Reading an antibody interface with a Clavibacter DUF1905 protein

The target is a DUF1905 domain-containing protein from Clavibacter, possibly a single domain of it, and the binder is an antibody Fv.

Target sequence: MDDDLPLDFTAPLEVWEARREFMTSVTVPVELGGMLQELGEAGRRGFGSVPVRVRVGLTTWRTSVFPKGDGTWMLPVKRAVRDAQALEVGGPVHVHLEPLG

Starting design: VH: EVQLQESGPSLVKPSQTLSLTCSVTGDSVGGDYLSWIRKFPGNKLEYMGYIKSKKKPYYHPSLKSRISITRDTSKNQYYLQLNSVTTEDTATYYCARGGGAYWGQGTSVTVSS VL: DIVLTQSPATLSVTPGDSVSLSCRASQSVELGLHWYQQKSHESPRLLIKYVGMKMSGIPSRFSGSGSGTDFTLSINSVETEDFGMYFCQQNEGPQETFGGGTKLEIK

Folding the sequences together gives this model.
């Protein structure tokens, strides 16, 4: 059990078309953004991305969340995760985040 | 509406210390960090370092032996000191907030005997 | 240091042309690639952060794409106010670095 504040939320899977390879993401809602902002200020220079461990269903992986500028954050969801958990664009994704830094 | 303004000498002699001030107005948001960046003749940009609230400053390794970044929260001012300057430190110096979302106007510094 | 190589160094176009500016990283920076515009006598202006996240007020003709080591800033139908310098920046490595810039100028 994570003694820190686990960040659980559900958000729709969205297309992120800026990547050359097709990529998707979920938006971390503003209600969770305050803790991420504090961690980004504490740990990262530049624009304050926060490294995280992510769990969706049976899949766990490491990535970063990136601030979108409106108090929400972008969590990339790669194809391997979509395939492993049968995620569909527009469908709900139940996410457990654990900040790592 | 955040505004940043650099100030300091426009001419510094080799081996002296360059001291610059960044004044921030129109923004009461604490917690954001302030960065110093310089632009050399020929349009090359170099990220020098930053300071965040309640944290030690970060310095680019190439500069860390001679750079100091500090702040005075009561004046909402940030300071850059660069020791032992040479002509290669001639540049336009900028302060920036929000990781580069807001920039000052820049101040031109020439290092010359 | 991660070296960012921008090409071309200079791009001469007529208003209305569409252009692409390239930035290549010496090693992967994942999504940590950002684009700045600097016009004559002005400070740099952040256009796009994290590859494709446009900053507020940036015209729709600007877009960014890429991943890993190969990134592109696209400007559809260049307008006269777009001429100036464009820089890429990375901040995922231990040292933040800038590219050498592309000058966008009128033909």
């Amino acid at each position: 059990m994570d003694d820190d504040l686990p960040l659980d939320f559900t958000a729709p899977l969205e297309v992120w078309e800026a990547r050359r390879e097709f990529m998707t993401s979920v938006t971390v809602p503003v209600e969770l953004g305050g803790m991420l902002q504090e961690l980004g200020e504490a740990g990262r220079r530049g624009f304050g991305s926060v490294p995280v461990r992510v769990r969706v269903g049976l899949t766990t992986w490491r990535t970063s969340v990136f601030p979108k500028g409106d108090g929400t954050w972008m969590l990339p969801v790669k194809r391997a995760v979509r395939d492993a958990q049968a995620l569909e664009v527009g469908g709900p994704v139940h996410v457990h985040l654990e900040p790592l830094g | 509406e955040v505004q940043l303004q650099e100030s300091g000498p426009s001419l510094v002699k080799p081996s002296q210390t360059l001291s610059l001030t960044c004044s921030v107005t129109g923004d009461s948001v604490g917690g954001d960090y302030l960065s110093w960046i310089r632009k050399f003749p020929g349009n090359k940009l170099e990220y020098m370092g930053y300071i965040k609230s309640k944290k030690k400053p970060y310095y680019h390794p190439s500069l860390k032996s001679r750079i100091s970044i500090t702040r005075d929260t009561s004046k909402n001012q940030y300071y850059l000191q660069l020791n032992s300057v040479t002509t290669e430190d001639t540049a336009t110096y900028y302060c920036a907030r929000g990781g580069g979302a807001y920039w000052g106007q820049g101040t031109s510094v020439t290092v010359s005997s | 240091d991660i070296v960012l190589t921008q090409s071309p160094a200079t791009l001469s176009v007529t208003p209305g042309d569409s252009v692409s500016l390239s930035c290549r990283a010496s090693q992967s920076v994942e999504l940590g690639l950002h684009w700045y515009q600097q016009k004559s006598h002005e400070s740099p202006r952040l256009l796009i952060k994290y590859v494709g996240m446009k900053m507020s007020g940036i015209p729709s003709r600007f877009s960014g794409s890429g991943s890993g080591t190969d990134f592109t800033l696209s400007i559809n139908s260049v307008e006269t106010e777009d001429f100036g310098m464009y820089f890429c920046q990375q901040n995922e490595g231990p040292q933040e670095t800038f590219g050498g810039g592309t000058k966008l100028e009128i033909k």

All structures and effects here come from calculation, and none is confirmed by experiment. Residues are numbered sequentially along each chain, without an antibody numbering scheme.

The starting Fv sits around the target's Arg44–Phe47 loop. Light-chain His34, Leu46, Lys49 and Tyr50 surround target Phe47, while light-chain Glu96 forms a salt bridge with target Arg45. Heavy-chain Tyr33 rests against target Gly46, and heavy-chain Lys52 hydrogen-bonds to nearby target backbone. The light chain also reaches target Ala18–Glu21 and the strand bearing Phe66. Each mutant is compared with the parent, meaning the best design so far.

1. What does heavy-chain Gly31Ala + light-chain Asn91Asp do? Prediction: The modelled interface improves, and this mutant becomes the parent. In CDR-L3, Asn91 only grazes the target loop, whereas Asp91 hydrogen-bonds to the backbone of target Phe47. Carboxylates are good acceptors for backbone NH groups. Heavy-chain Ala31 makes no lasting contact, so the aspartate is the likelier contributor, though the changes are not separated.

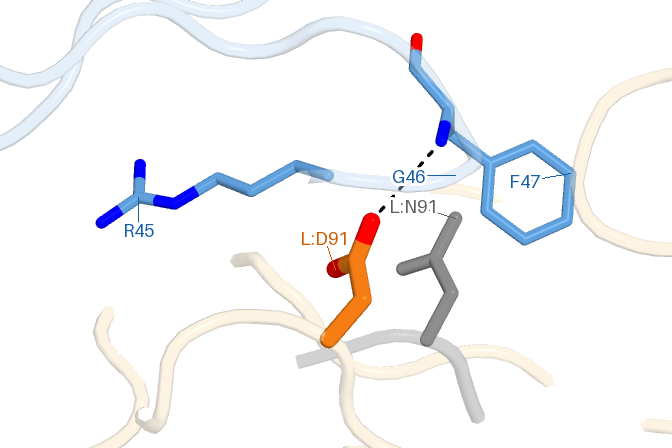
Light-chain Asn91Asp beside target Arg45, Gly46 and Phe47, with the old side chain gray, the new one orange and the target blue. These views use one predicted model apiece and draw its polar contacts as dashes; the text counts only contacts that most of the models share.

2. How does heavy-chain Ala101Ser + light-chain His34Phe fare? Prediction: It is expected to hurt. Phe34 lies against target Phe47 as histidine does, and Ser101 adds only a glancing contact there. However, light-chain Lys49 and Asp91 lose their hold on Phe47, suggesting that one or both changes disturb its pocket.

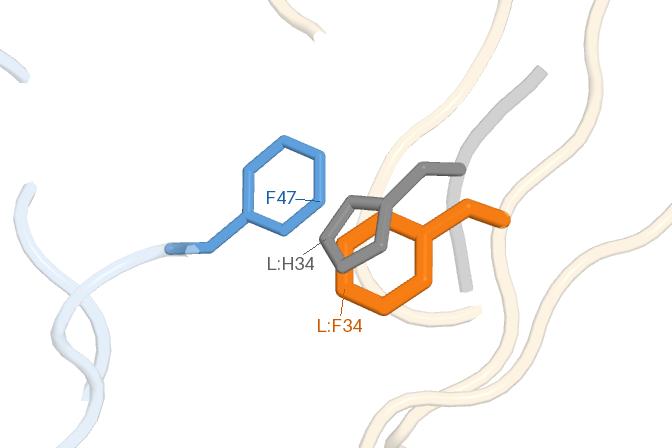
Light-chain His34Phe beside target Phe47.

3. What follows from heavy-chain Tyr33Phe + Gly100Arg? Prediction: The calculation shows no real preference, so the parent stays. Phe33 still covers target Gly46. Arg100, in CDR-H3, lies along target Gly46 and Phe47 and bonds to the Gly46 backbone, but light-chain Glu92 loses hydrogen bonds to target Arg45 and Ser64. Gains and losses may cancel.

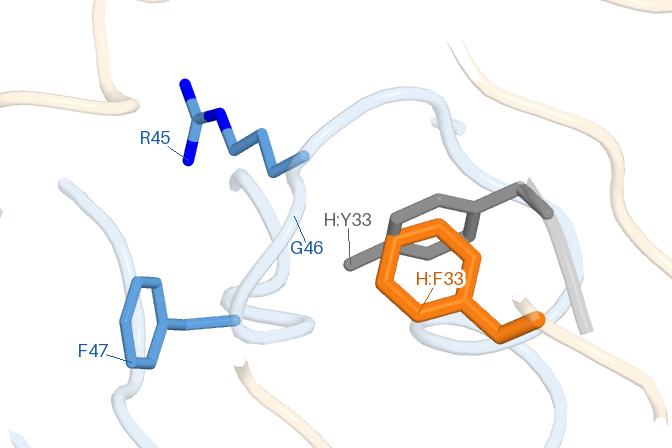
Heavy-chain Tyr33Phe beside target Arg45, Gly46 and Phe47.

4. What about heavy-chain Lys52Tyr + light-chain Gly32Phe? Prediction: This is expected to be a much weaker binder, and it cannot be placed reliably on the target. In the parent, Lys52 bonds to the backbone of target Glu41 and Gly43, and Gly32 sits near target Phe66. Losing the lysine's amine or crowding in a ring could each be responsible.

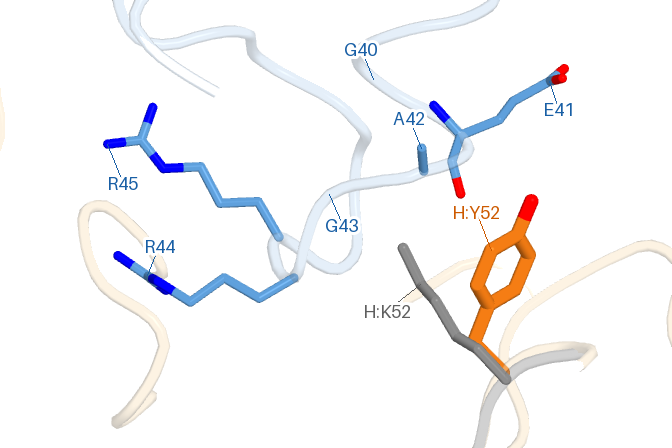
Heavy-chain Lys52Tyr, laid onto the parent's pose, beside target Glu41 through Arg45.

5. How does heavy-chain Tyr33Phe + light-chain Asp91Glu compare? Prediction: The modelled interface is about as good as the parent's. Glu91 keeps the backbone bond to target Phe47 and adds others along the loop, while light-chain Glu96 trades its bond to target Gly46 for a salt bridge with Arg44. Phe33 also touches more of the loop. Extra contacts need not bring a gain.

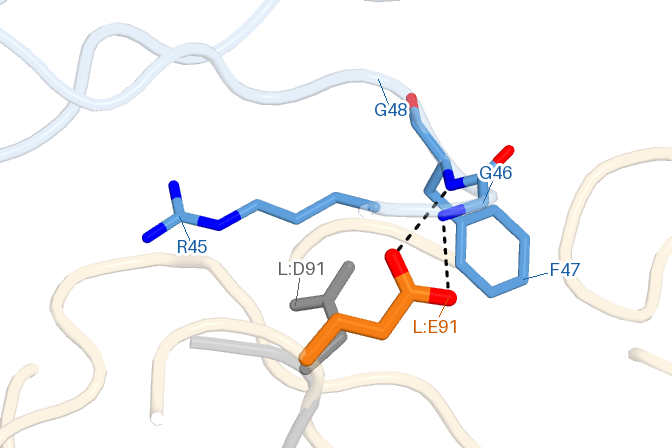
Light-chain Asp91Glu beside target Arg45 through Gly48.

6. What is the effect of heavy-chain Lys55Arg + light-chain Tyr50Ser? Prediction: Little change is expected. Either residue at heavy-chain 55 merely skims target Ala42. In CDR-L2, Ser50 gives up the tyrosine's backbone bonds to target Phe47 and Ser49 and its close fit against Phe66 and Pro67. The contacts do not explain why this costs so little.

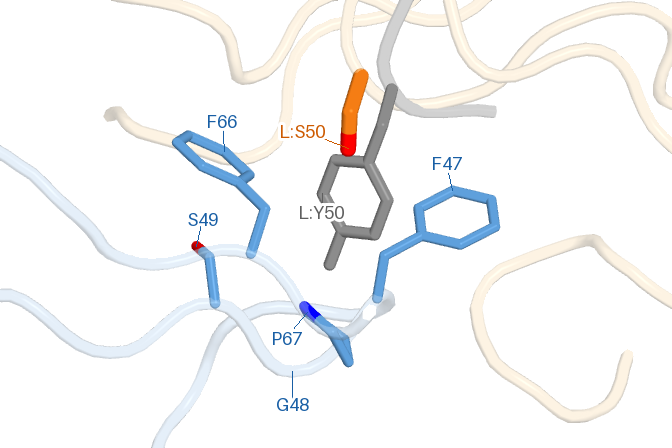
Light-chain Tyr50Ser beside target Phe47, Ser49, Phe66 and Pro67.

7. Does heavy-chain Ser53Arg + light-chain Glu30Asp matter? Prediction: The calculation treats it much like the parent. Heavy-chain 53 makes no stable contact either way. The shorter Asp30 lies less closely against target Thr63 but keeps the hydrogen bond, so either acid seems adequate.

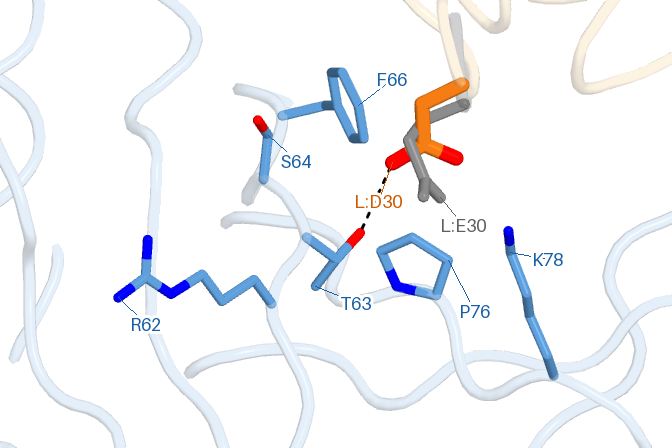
Light-chain Glu30Asp beside target Arg62, Thr63 and Ser64.

8. What does light-chain Leu31Tyr do alone? Prediction: It is expected neither to help nor to hurt. In CDR-L1, Leu31 already meets a hydrophobic patch of target Trp16, Phe66 and Pro76. Tyrosine extends to target Met23, but light-chain Glu92 loses a backbone bond to target Arg45. The patch apparently accepts either side chain.

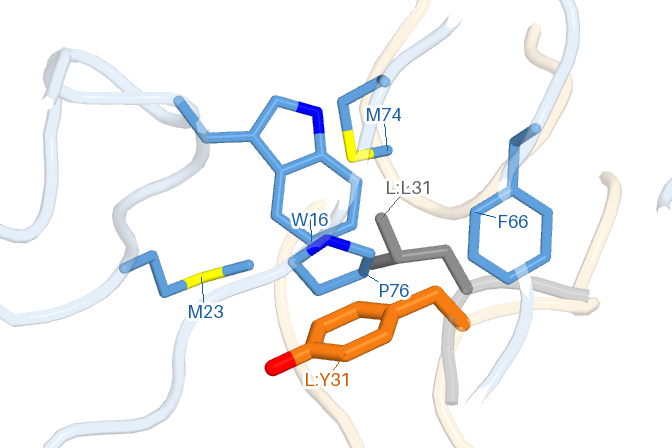
Light-chain Leu31Tyr beside target Trp16, Met23, Phe66 and Pro76.

9. How does light-chain Glu92Gly + Gly93Tyr fare? Prediction: It is strongly disfavored by the calculation. Glu92's salt bridge with target Arg45 and hydrogen bond to Ser64 disappear, as do the backbone bonds from both positions to target Arg44. Tyr93 finds no lasting partner. A new contact between heavy-chain Tyr58 and target Arg44 evidently cannot compensate.

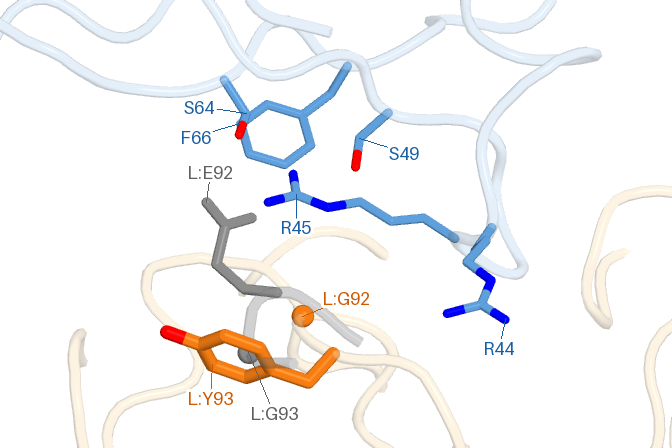
Light-chain Glu92Gly + Gly93Tyr beside target Arg44, Arg45 and Ser64.

10. What happens with light-chain Asp91Ser? Prediction: The modelled interface deteriorates. Serine loses the bond to the backbone of target Phe47, and neighboring light-chain Glu92 loses one to target Arg45. Short and uncharged, serine probably cannot anchor the loop as aspartate or glutamate can.

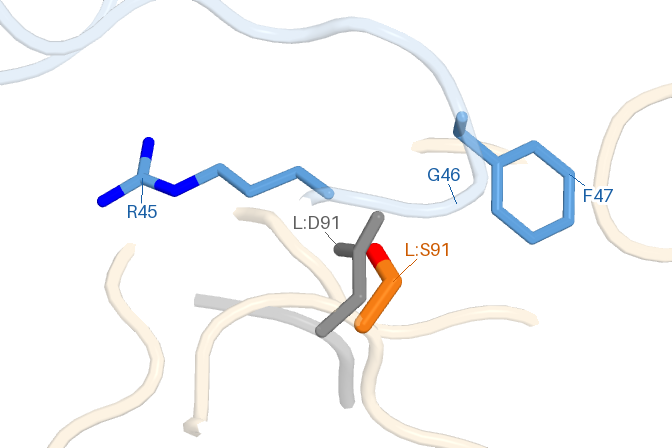
Light-chain Asp91Ser beside target Arg45, Gly46 and Phe47.

11. What does heavy-chain Gly99Lys bring? Prediction: It is predicted to destabilize the complex. Where glycine only brushes the target loop, lysine bonds to the Phe47 backbone and reaches target Pro67 and Gly69. But the pose shifts, separating heavy-chain Tyr33, Tyr50 and Lys52 from target Gly46, Arg44 and Gly43, respectively. The original arrangement seems to lack room for it.

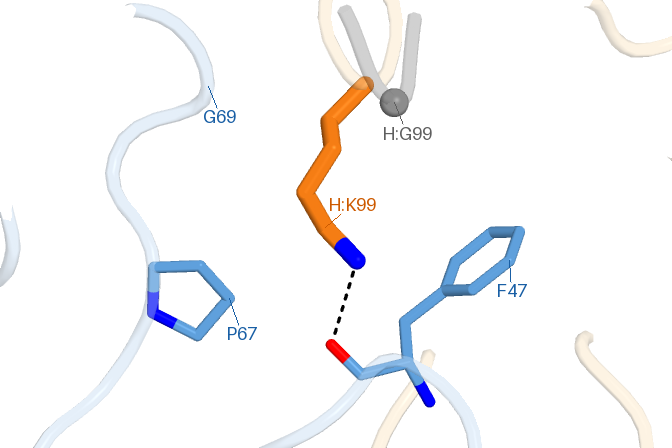
Heavy-chain Gly99Lys, with the parent laid onto the new pose, beside target Phe47, Pro67 and Gly69.

12. What comes of heavy-chain Ala101Phe + light-chain Asp91Glu? Prediction: A far weaker binder is expected, with no dependable placement from which to read contacts. Glu91 is tolerated in mutant 5, so suspicion falls on Phe101. Although Ala101 makes no steady target contact, a ring there might distort CDR-H3 near target Phe47.

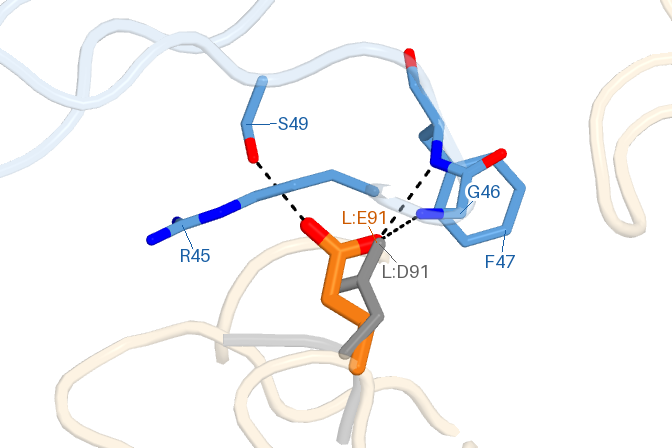
Light-chain Asp91Glu beside target Arg45, Gly46, Phe47 and Ser49.

13. How does light-chain Tyr50Phe compare? Prediction: It is favored by the calculation and becomes the parent. The ring stays against target Phe47, Ser49, Phe66 and Pro67, while the hydrogen bonds vanish. Those bonds may not repay the cost of burying a hydroxyl. Serine's neutral result in mutant 6 could then reflect shedding both that cost and the ring's benefit.

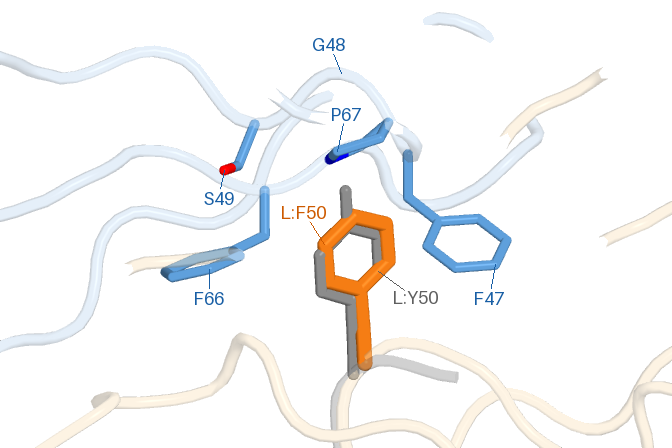
Light-chain Tyr50Phe beside target Phe47, Ser49, Phe66 and Pro67.

14. What does light-chain Pro94Asp do? Prediction: The modelled interface is essentially unchanged. Like proline, aspartate makes only slight contact with target Arg44. Placing opposite charges near each other does not guarantee a salt bridge.

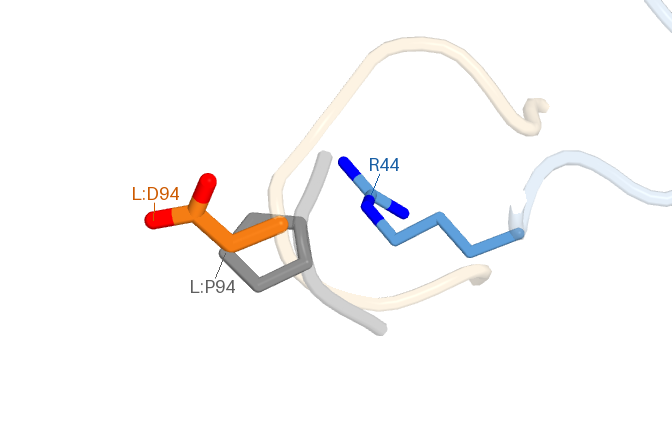
Light-chain Pro94Asp beside target Arg44.

15. And light-chain Gly93Asp + Pro94Asp? Prediction: The pair is expected to hurt. Asp94 now forms a salt bridge with target Arg44, but position 93 loses its backbone bond to that residue, and light-chain Glu92 lets go of target Ser49. Since Pro94Asp alone is neutral, replacing Gly93 is the likely cause. Glycine may permit a backbone shape that aspartate and tyrosine resist.

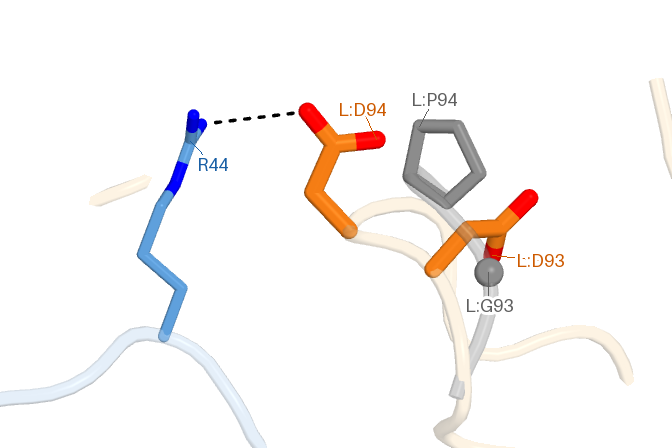
Light-chain Gly93Asp + Pro94Asp beside target Arg44.

16. How does heavy-chain Tyr33Trp + light-chain Gly32Asn fare? Prediction: It is expected to be a stronger binder and becomes the parent. Trp33 sets a broader ring against target Gly46, whose backbone is unshielded by any side chain. Asn32 gains a hydrogen bond to target Ser49, although light-chain Glu30 loses its bonds to target Thr63 and Ser64. Either change, or both, could supply the gain.

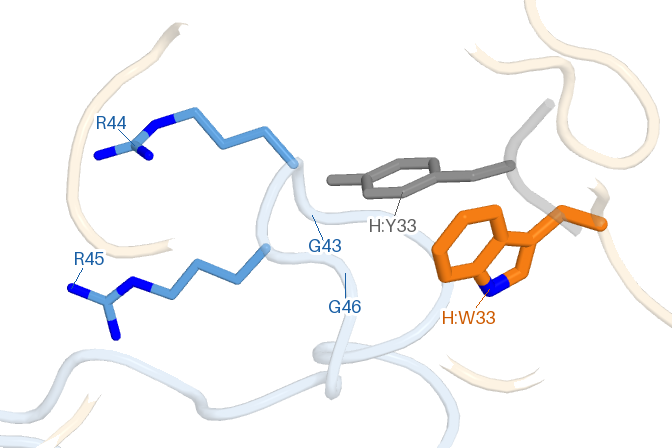
Heavy-chain Tyr33Trp beside target Gly43 through Gly46.

17. What is the effect of heavy-chain Lys55Asp + light-chain Gly52Phe? Prediction: It comes out about level with the parent, which is retained. Asp55 loses a marginal contact with target Ala42, while Phe52 settles against target Trp16 and Met74. The contacts do not reveal why this added hydrophobic surface brings no net gain.

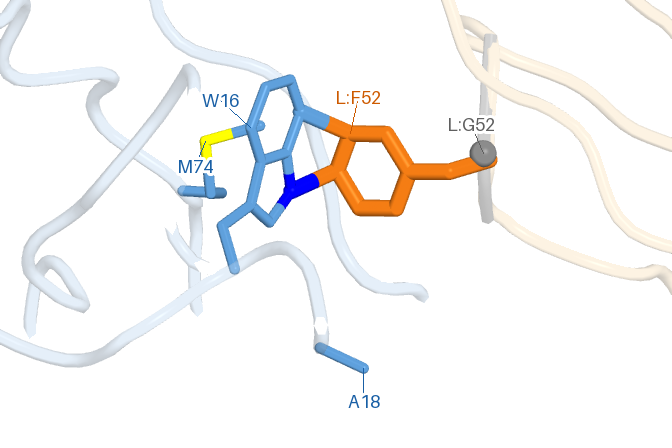
Light-chain Gly52Phe beside target Trp16, Ala18 and Met74.

The best design overall is mutant 16, carrying heavy-chain Gly31Ala + Tyr33Trp and light-chain Gly32Asn + Tyr50Phe + Asn91Asp. It is expected to be a much stronger binder than the starting design, and its interface is modelled with confidence.

Final design: VH: EVQLQESGPSLVKPSQTLSLTCSVTGDSVGADWLSWIRKFPGNKLEYMGYIKSKKKPYYHPSLKSRISITRDTSKNQYYLQLNSVTTEDTATYYCARGGGAYWGQGTSVTVSS VL: DIVLTQSPATLSVTPGDSVSLSCRASQSVELNLHWYQQKSHESPRLLIKFVGMKMSGIPSRFSGSGSGTDFTLSINSVETEDFGMYFCQQDEGPQETFGGGTKLEIK

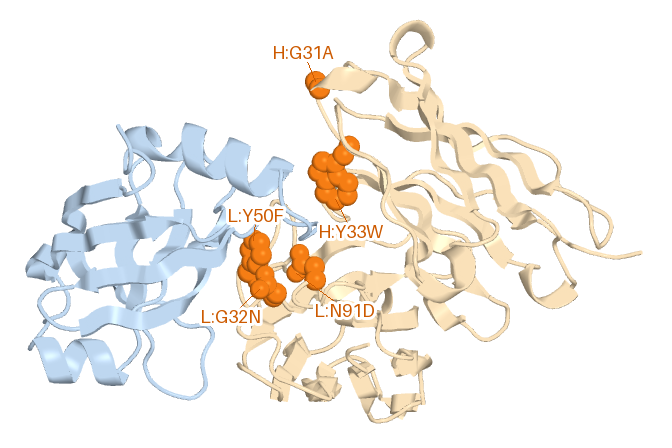
The whole final complex, with the target pale blue, the binder pale orange and side chains that differ from the start as orange spheres.

For this target, the predictions favor gripping the backbone of its Arg44–Phe47 loop while enclosing Phe47. On the light chain, that means an acid at 91, Glu92 facing target Arg45, glycine at 93, and phenylalanine at 50 alongside His34, Leu46 and Lys49. Leucine or tyrosine at light-chain 31 suits the target's Trp16 and Phe66 patch. They also favor keeping heavy-chain Lys52 and pairing heavy-chain Trp33, over target Gly46, with light-chain Asn32, which bonds to target Ser49.

The predictions argue against serine at light-chain 91, replacing light-chain Gly93, and lysine at heavy-chain 99. Rings at heavy-chain 52 or 101 and light-chain 32 or 34 are suspect, though each appears only alongside another change. Extra charges or contacts at the rim offer little expected benefit, and preserving the fit around the central loop appears to matter more.